# Tuning a minibinder against a nuclease associated modular domain

How does a binder grip a surface that offers mostly small side chains, with positive charges around them? That is the problem posed by this site on a nuclease associated modular domain-containing protein from metagenomes. One target helix presents A36, A39, S40 and A43 among R37, K42 and R46. Nearby, a loop carrying Y74, P75 and G76 leads into another short helix.

The target sequence: MGKRLTPAQRERLPKSDFACPARALGAGSYPINDPARVASAKAYYRRKDTKKCKGGKLRICRRAKKFGMLKKDYPGSAGWRKWCK

The starting design, an 82-residue minibinder: MSKIIKYFDRKIKEVSNEPNSVLHLLFQIEDYYEETKDKKIKKEVRERMLEVYEKYKELVKNSSVEFYRELLKFFEEYLGLN

The two are predicted to dock like this:
């Protein structure tokens, strides 16, 4: 598992690895390239005081599904399924 | 002891000292905490969240990685520790 991405490392990620790809090089982009980052993106997206983008929630949810975080045998998945309806 | 608490206790014992792995476990516990309605289980799950938080804090308190330090603050607020 990797450490926090540097600005240079973010530049090398495809746009699909961001919940908010229009902000890919800046704050509020929410990288979703691994499960910990997907979880953090959801955590920030639930806050009233954080900036969101159109389609960001959907992109977080699609990636969480790919990582198996919505599966019944994953503890905490009920919350993912509820949030991602 | 409930099944989910046994599961988390096992995961806490097994988790590597790699910060991203500990952080992933911490979020998994937080997700379950948010969905649990049973007051007794919710309290016990929160105790495991605190335990993993303390492990995470020790691993990342001197880290140069801003993402890890930002999430340290996030969980401090979430757990009401500030």
């Amino acid at each position: 598992m990797g450490k926090r991405l540097t600005p240079a490392q973010r530049e090398r990620l495809p746009k699909s690895d961001f919940a908010c790809p229009a902000r890919a090089l800046g704050a509020g982009s929410y990288p979703i390239n691994d499960p910990a980052r997907v979880a953090s993106a959801k955590a920030y997206y639930r806050r009233k005081d954080t900036k969101k983008c159109k389609g960001g929630k959907l992109r977080i949810c699609r990636r969480a599904k790919k990582f198996g975080m919505l599966k019944k045998d994953y503890p905490g998945s009920a919350g993912w399924r509820k949030w991602c309806k | 002891m409930s099944k989910i608490i046994k599961y988390f206790d096992r995961k806490i014992k097994e988790v590597s000292n790699e910060p991203n792995s500990v952080l992933h476990l911490l979020f998994q516990i937080e997700d379950y905490y948010e969905e649990t309605k049973d007051k007794k289980i919710k309290k016990e799950v929160r105790e495991r969240m605190l335990e993993v938080y303390e492990k995470y804090k020790e691993l990342v308190k001197n880290s140069s990685v801003e993402f890890y330090r930002e999430l340290l603050k996030f969980f401090e607020e979430y757990l009401g520790l500030n």

The binder meets the site mainly with helices 2 and 4, while helix 1 touches target P75. All structures and binding effects here come from computation, not measurement. Each mutant is built from, and compared with, the best design so far, called the incumbent.

1. What happens when H24F and E70M are made together? The modelled interface improves, and this mutant becomes the incumbent. On helix 2, H24 touched target P35 and hydrogen bonded to target Y74. F24 gives up that bond but lies against P35, A36, M69 and Y74. On helix 4, M70 packs against target Y44, which the glutamate only grazed. Added nonpolar contact probably helps, though the credit cannot be divided.

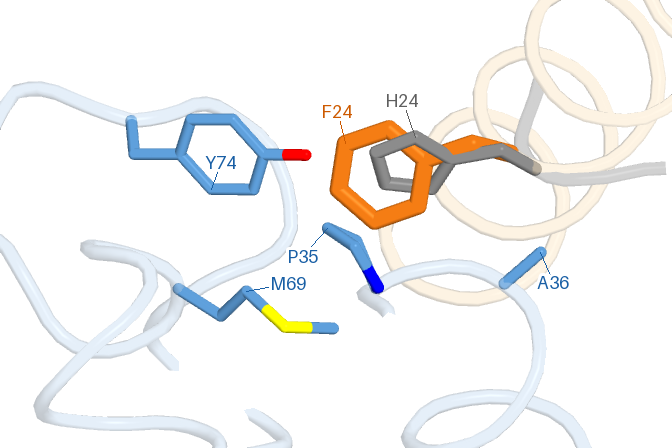
H24F is shown with target P35, A36, M69 and Y74, with the old side chain gray, the new one orange and target residues blue. Throughout, dashed lines are the polar contacts of just the one model drawn; the text counts only contacts that most of the models share.

2. Does Y7F, on helix 1, make a difference? Predicted affinity is essentially unchanged, so the incumbent stays. Either ring rests on target P75, suggesting that the hydroxyl adds little. Binder Q28 loses its hydrogen bond to the P75 backbone at no evident cost.

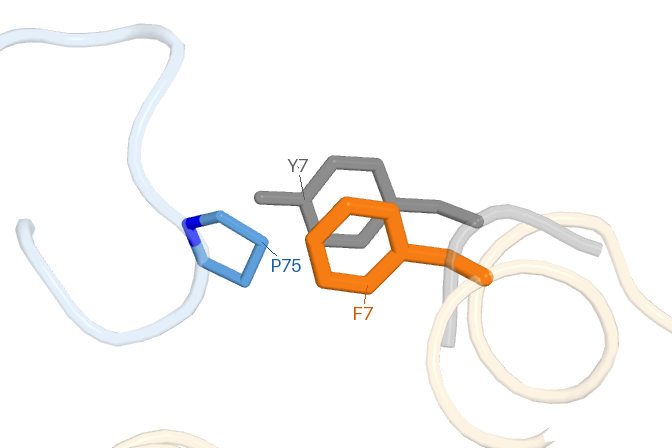
Y7F is shown beside target P75.

3. How does Y7W fare alongside F67R? The pair is computed to be unfavorable. W7 still meets target P75, but on helix 4, R67 gives up the phenylalanine's contact with target S40 and brings a positive charge close to R37. Binder L23 also loses touch with target A36. Repulsion is a plausible cause, although the tryptophan may contribute.

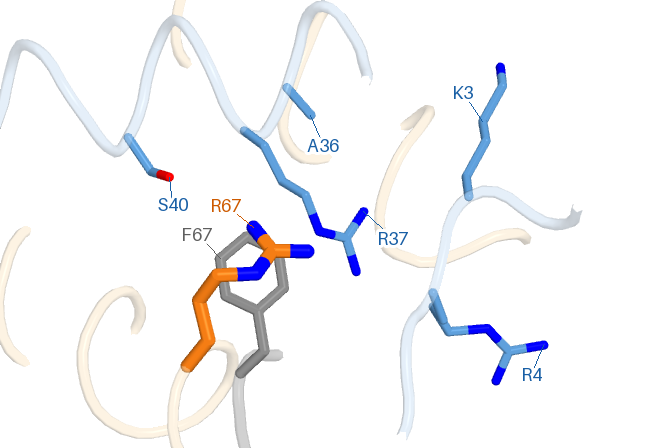
F67R is shown with target K3, R4, A36, R37 and S40.

4. What about L23I, on helix 2? The mutant performs about as well as the incumbent in silico and is not kept. Both isomers cover target A36, so this contact seems indifferent to where the side chain branches. Contacts shift around binder Q28, D31 and E35 with little net effect.

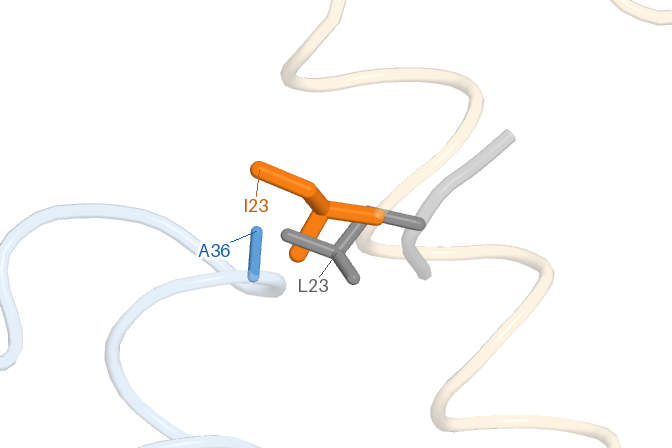
L23I is shown beside target A36.

5. Where do F24Y, F67Y and Y68K lead? The modelled interface deteriorates sharply, and no reliable binding pose emerges. Previously, F24 sat against target P35, A36, M69 and Y74, F67 lay on R37 and S40, and Y68 only brushed K3. All three replacements are more polar, but without a pose the cause cannot be traced.

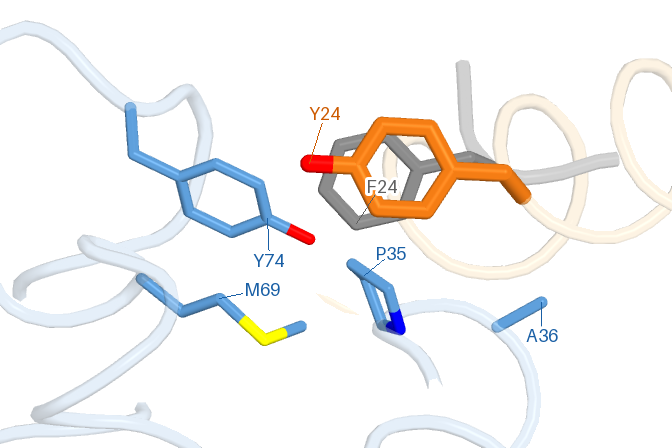
F24Y is shown with target P35, A36, M69 and Y74.

6. How does F24L compare? Predicted affinity holds roughly level, and F24 is retained. Leucine still covers target P35 and A36 but no longer reaches M69 or Y74. Among other shifts, binder E77 gains a salt bridge to target R47. Nonpolar cover of P35 and A36 may be enough here, unless those shifts offset a loss.

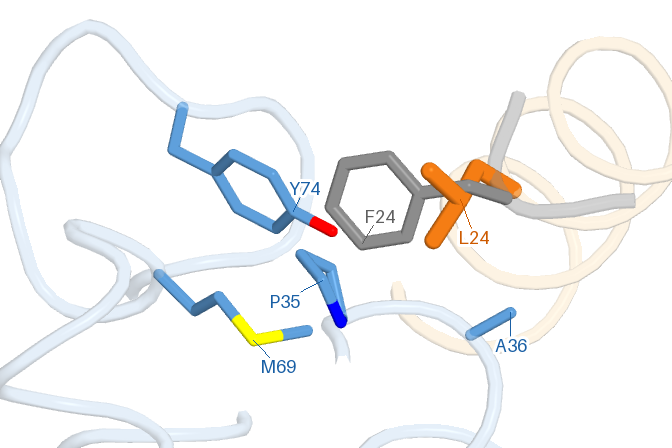
F24L is shown with target P35, A36, M69 and Y74.

7. What does E66P do on helix 4? This mutant is predicted to bind worse. Neither residue makes lasting contact with the target, so the effect is presumably indirect. Proline restricts the backbone and could alter how the helix sits. Elsewhere, binder L23 leaves target A36, and binder E35 loses its hydrogen bond to the backbone of target G79.

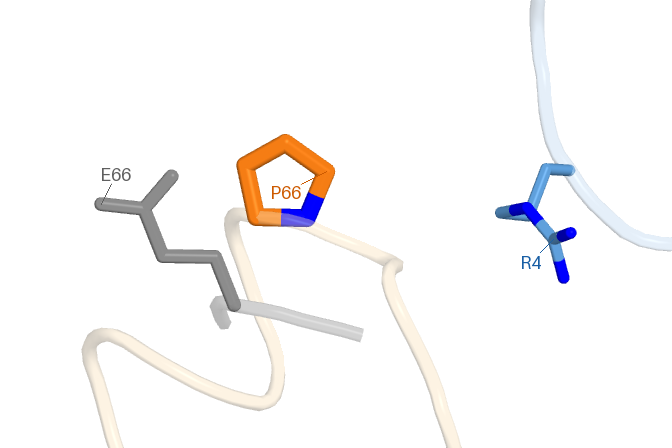
E66P is shown with target R4.

8. And F74Y, further along helix 4? Predicted affinity increases greatly, making this the new incumbent. The binder's phenylalanine touched target A43 and Y44, whereas the tyrosine touches only A43 in this model and shows no new hydrogen bond. The added hydroxyl is the sole change, yet the contacts do not explain the gain.

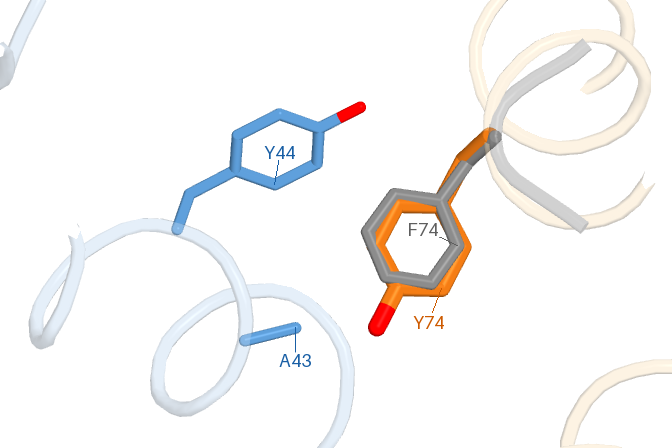
Binder F74Y is shown with target A43 and Y44.

9. Does V65Q, in the loop before helix 4, have an effect? The substitution is computed to be about neutral and is set aside. Valine leaned on target K3 and R4, while glutamine finds no regular partner. That contact with the target's N-terminus appears dispensable.

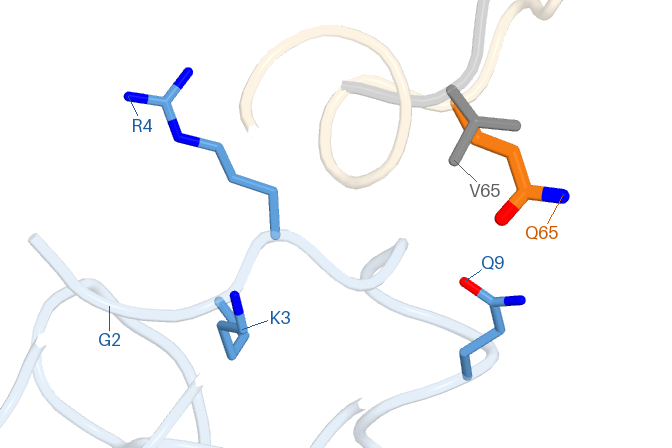
V65Q is shown with target G2, K3, R4 and Q9.

10. What comes of combining N20D, E30R and L71T? The mutant outperforms the incumbent in silico and replaces it. On helix 2, D20 trades a hydrogen bond to target D34 for a salt bridge to R37, despite sitting near D34's negative charge. E30 had no steady contact in the incumbent, and R30 lies near the like-charged target R46. On helix 4, T71 only skims target S40 and Y44, where leucine packed on Y44.

Nearby, binder F27 gains contact with target A43 and binder M70 forms a backbone hydrogen bond with Y44, while binder D31 loses its salt bridge to K42. The new bridge and repacking may outweigh these costs, but no substitution can be credited alone.

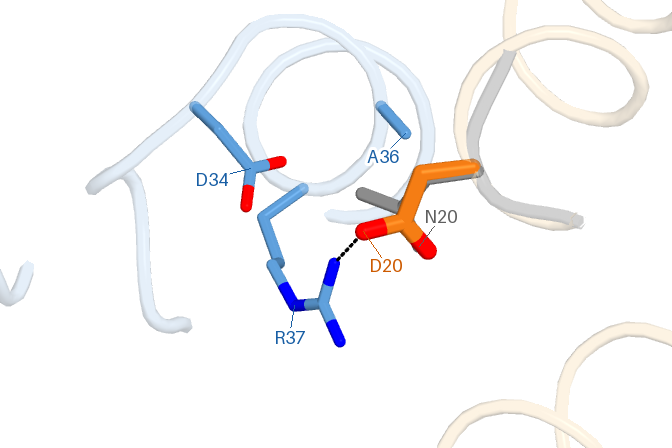
N20D is shown with target D34, A36 and R37.

11. How does Y32F, on helix 2, turn out? The modelled interface is about as good as before, and the incumbent stands. Both rings lie on target P75 and G76, which suggests that the flat face matters more than the hydroxyl.

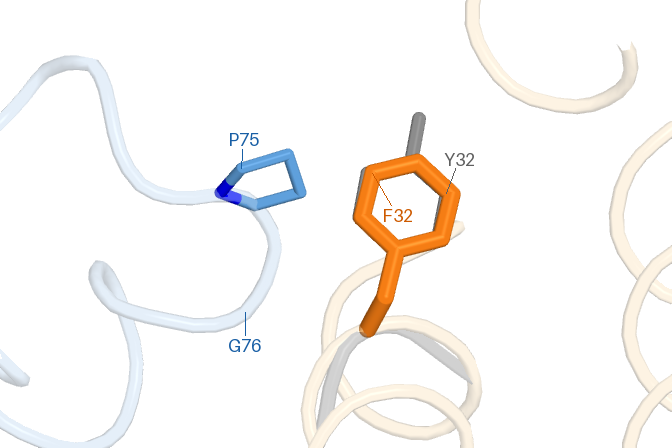
Y32F is shown with target P75 and G76.

12. What is the result of Y7F with F67L and E77D? The combination is computed to be strongly unfavorable. F7 stays on target P75, but L67 keeps only R37 and loses S40. The shorter D77 loses the glutamate's faint contact with target R47. Since Y7F was neutral in an earlier incumbent, suspicion falls on the helix 4 changes, especially the missing ring at 67.

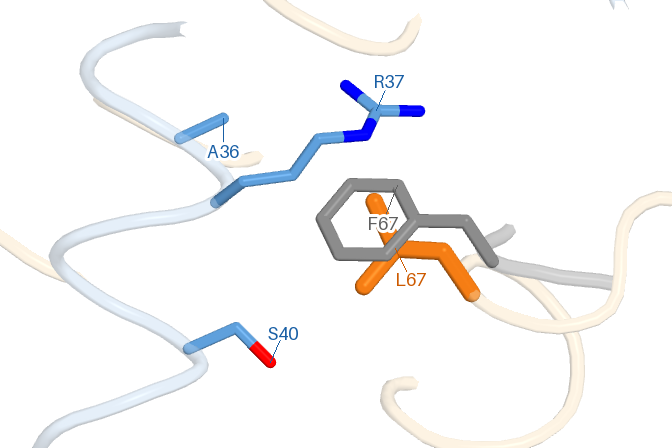
F67L is shown with target A36, R37 and S40.

13. What if D31F accompanies Y74F in the binder? Predicted affinity decreases steeply, and the model finds no dependable pose. On helix 2, D31 had nestled against target G76 and hydrogen bonded to W80, a bond phenylalanine's side chain cannot make. Y74F also undoes the favorable substitution of mutant 8, so both changes may contribute.

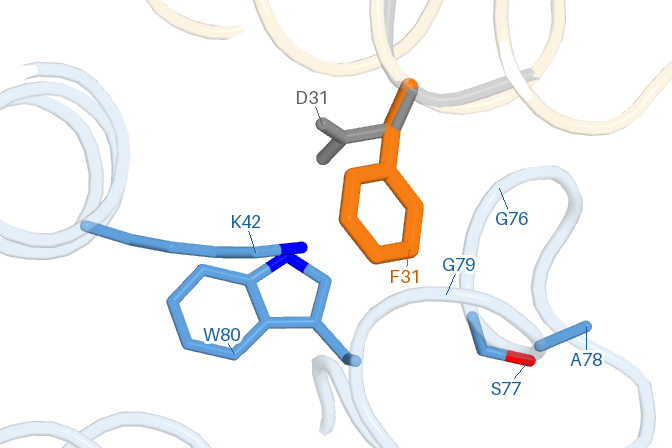
D31F, laid onto the earlier design's pose, is shown with target K42, G76, S77, A78, G79 and W80.

14. How do Q28V, F67Y and Y74I work together? This mutant is predicted to bind far worse. On helix 2, V28 touches target Y74 and P75 but lacks the glutamine's hydrogen bond to the P75 backbone. Y67 keeps its packing and adds hydrogen bonds to target S40 and the A36 backbone. I74 holds target Y44 but loses A43. Removing the binder's tyrosine at 74 is a likely contributor, and the new bonds do not rescue the combination.

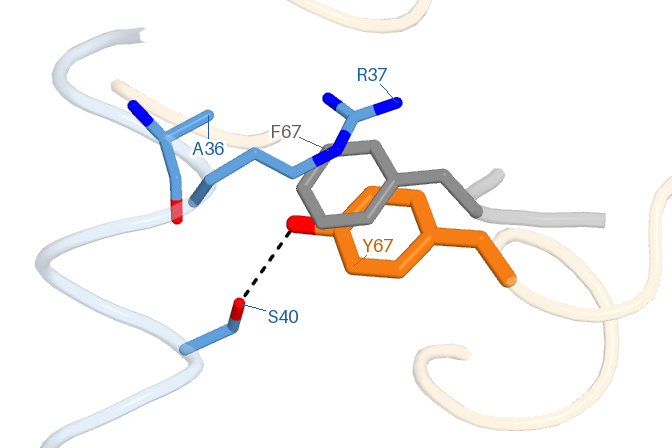
F67Y is shown with target A36, R37 and S40.

15. What follows from I4T, R30N and F67L? The mutant underperforms by a wide margin in silico. On helix 1, T4 touches target P75 as isoleucine did. N30 removes the like-charge pairing with target R46 but makes no steady contact. L67 again loses target S40, and binder Y32 comes off P75 and G76. F67L is shared with mutant 12, which points toward it without isolating it.

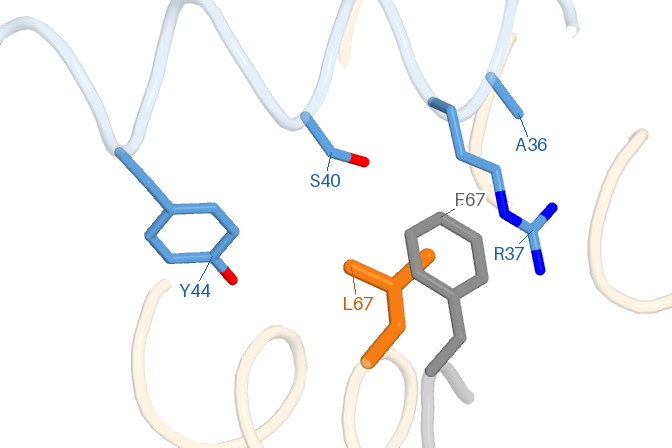
F67L is shown with target A36, R37, S40 and Y44.

16. What do L23E and R30Y bring? The modelled interface deteriorates greatly. E23 exchanges leucine's packing on target A36 for a salt bridge to R37, while Y30 leaves behind the charge conflict with R46 and only brushes that residue and A43. Binder F27 loses target A43, and binder F67 loses S40. Better charge pairing seems not to make up for the lost packing.

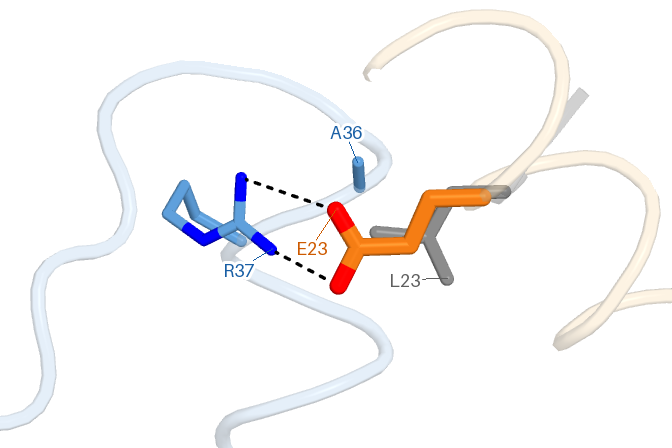
L23E is shown with target A36 and R37.

17. How does F24Y fare with E34F? Predicted affinity decreases. Y24 still covers target P35, A36 and M69, and now hydrogen bonds to target Y74. Further along helix 2, F34 loses the glutamate's salt bridge to target R46 and gains no stable contact, while binder F27 slips off A43. The lost bridge is a reasonable suspect, but the added hydroxyl cannot be cleared.

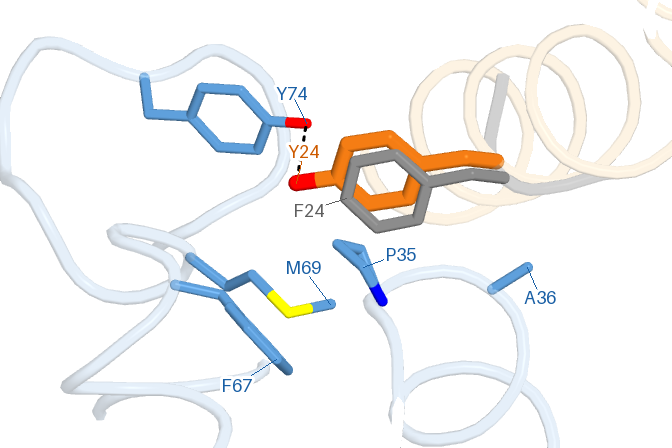
F24Y is shown with target P35, A36, F67, M69 and Y74.

18. What does E35K do on its own? It is computed to be highly unfavorable, leaving no trustworthy pose. On helix 2, E35 had rested on target G76 and A78 and hydrogen bonded to the A78 backbone. That is near the start of a target helix, where exposed backbone NH groups typically favor a negative charge. Lysine probably suits neither this spot nor the basic surface around it.

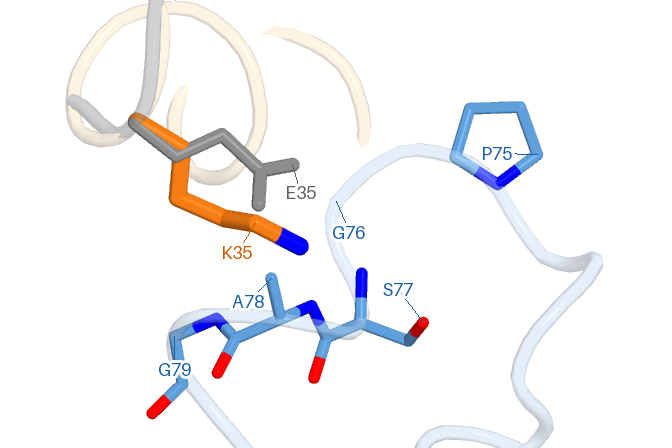
E35K, laid onto the earlier design's pose, is shown with target P75, G76, S77, A78 and G79.

The best design overall is mutant 10, which carries N20D, H24F, E30R, E70M, L71T and F74Y. It is predicted to bind far better than the start, with a confidently modelled interface.

Its sequence: MSKIIKYFDRKIKEVSNEPDSVLFLLFQIRDYYEETKDKKIKKEVRERMLEVYEKYKELVKNSSVEFYRMTLKYFEEYLGLN

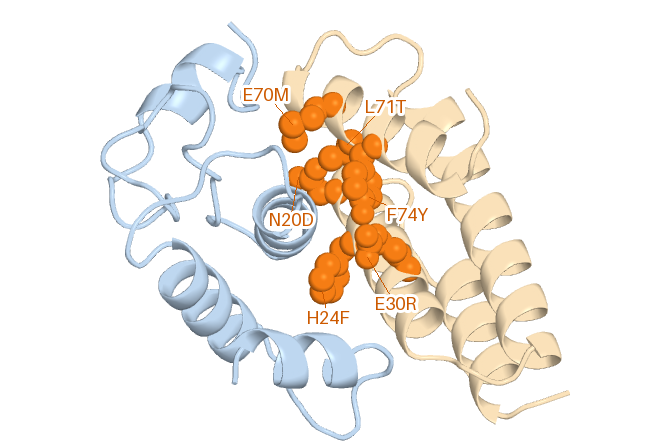
The final complex is shown with the target pale blue, the binder pale orange and side chains that differ from the start as orange spheres.

What does this target want? The predictions favor broad nonpolar side chains over its small helical residues: leucine or isoleucine at binder position 23, phenylalanine or leucine at 24, and the phenylalanine at 27, which was never varied. On helix 4 they favor tyrosine at 74, the clearest single gain, along with F67 and M70, whose support comes only from combined substitutions. Either tyrosine or phenylalanine serves at 7 and 32, against target P75.

The predictions also favor acids with specific partners. The evidence is firmest for binder E35, beside the backbone of target A78, and less direct for D31 at W80, E34 at R46 and D20 at R37. They argue against lysine at 35 and proline at 66, and more tentatively against replacing F67 or putting a charge at 23. An extra hydrogen bond or salt bridge is no assurance of better predicted binding, especially when packing is lost along the way.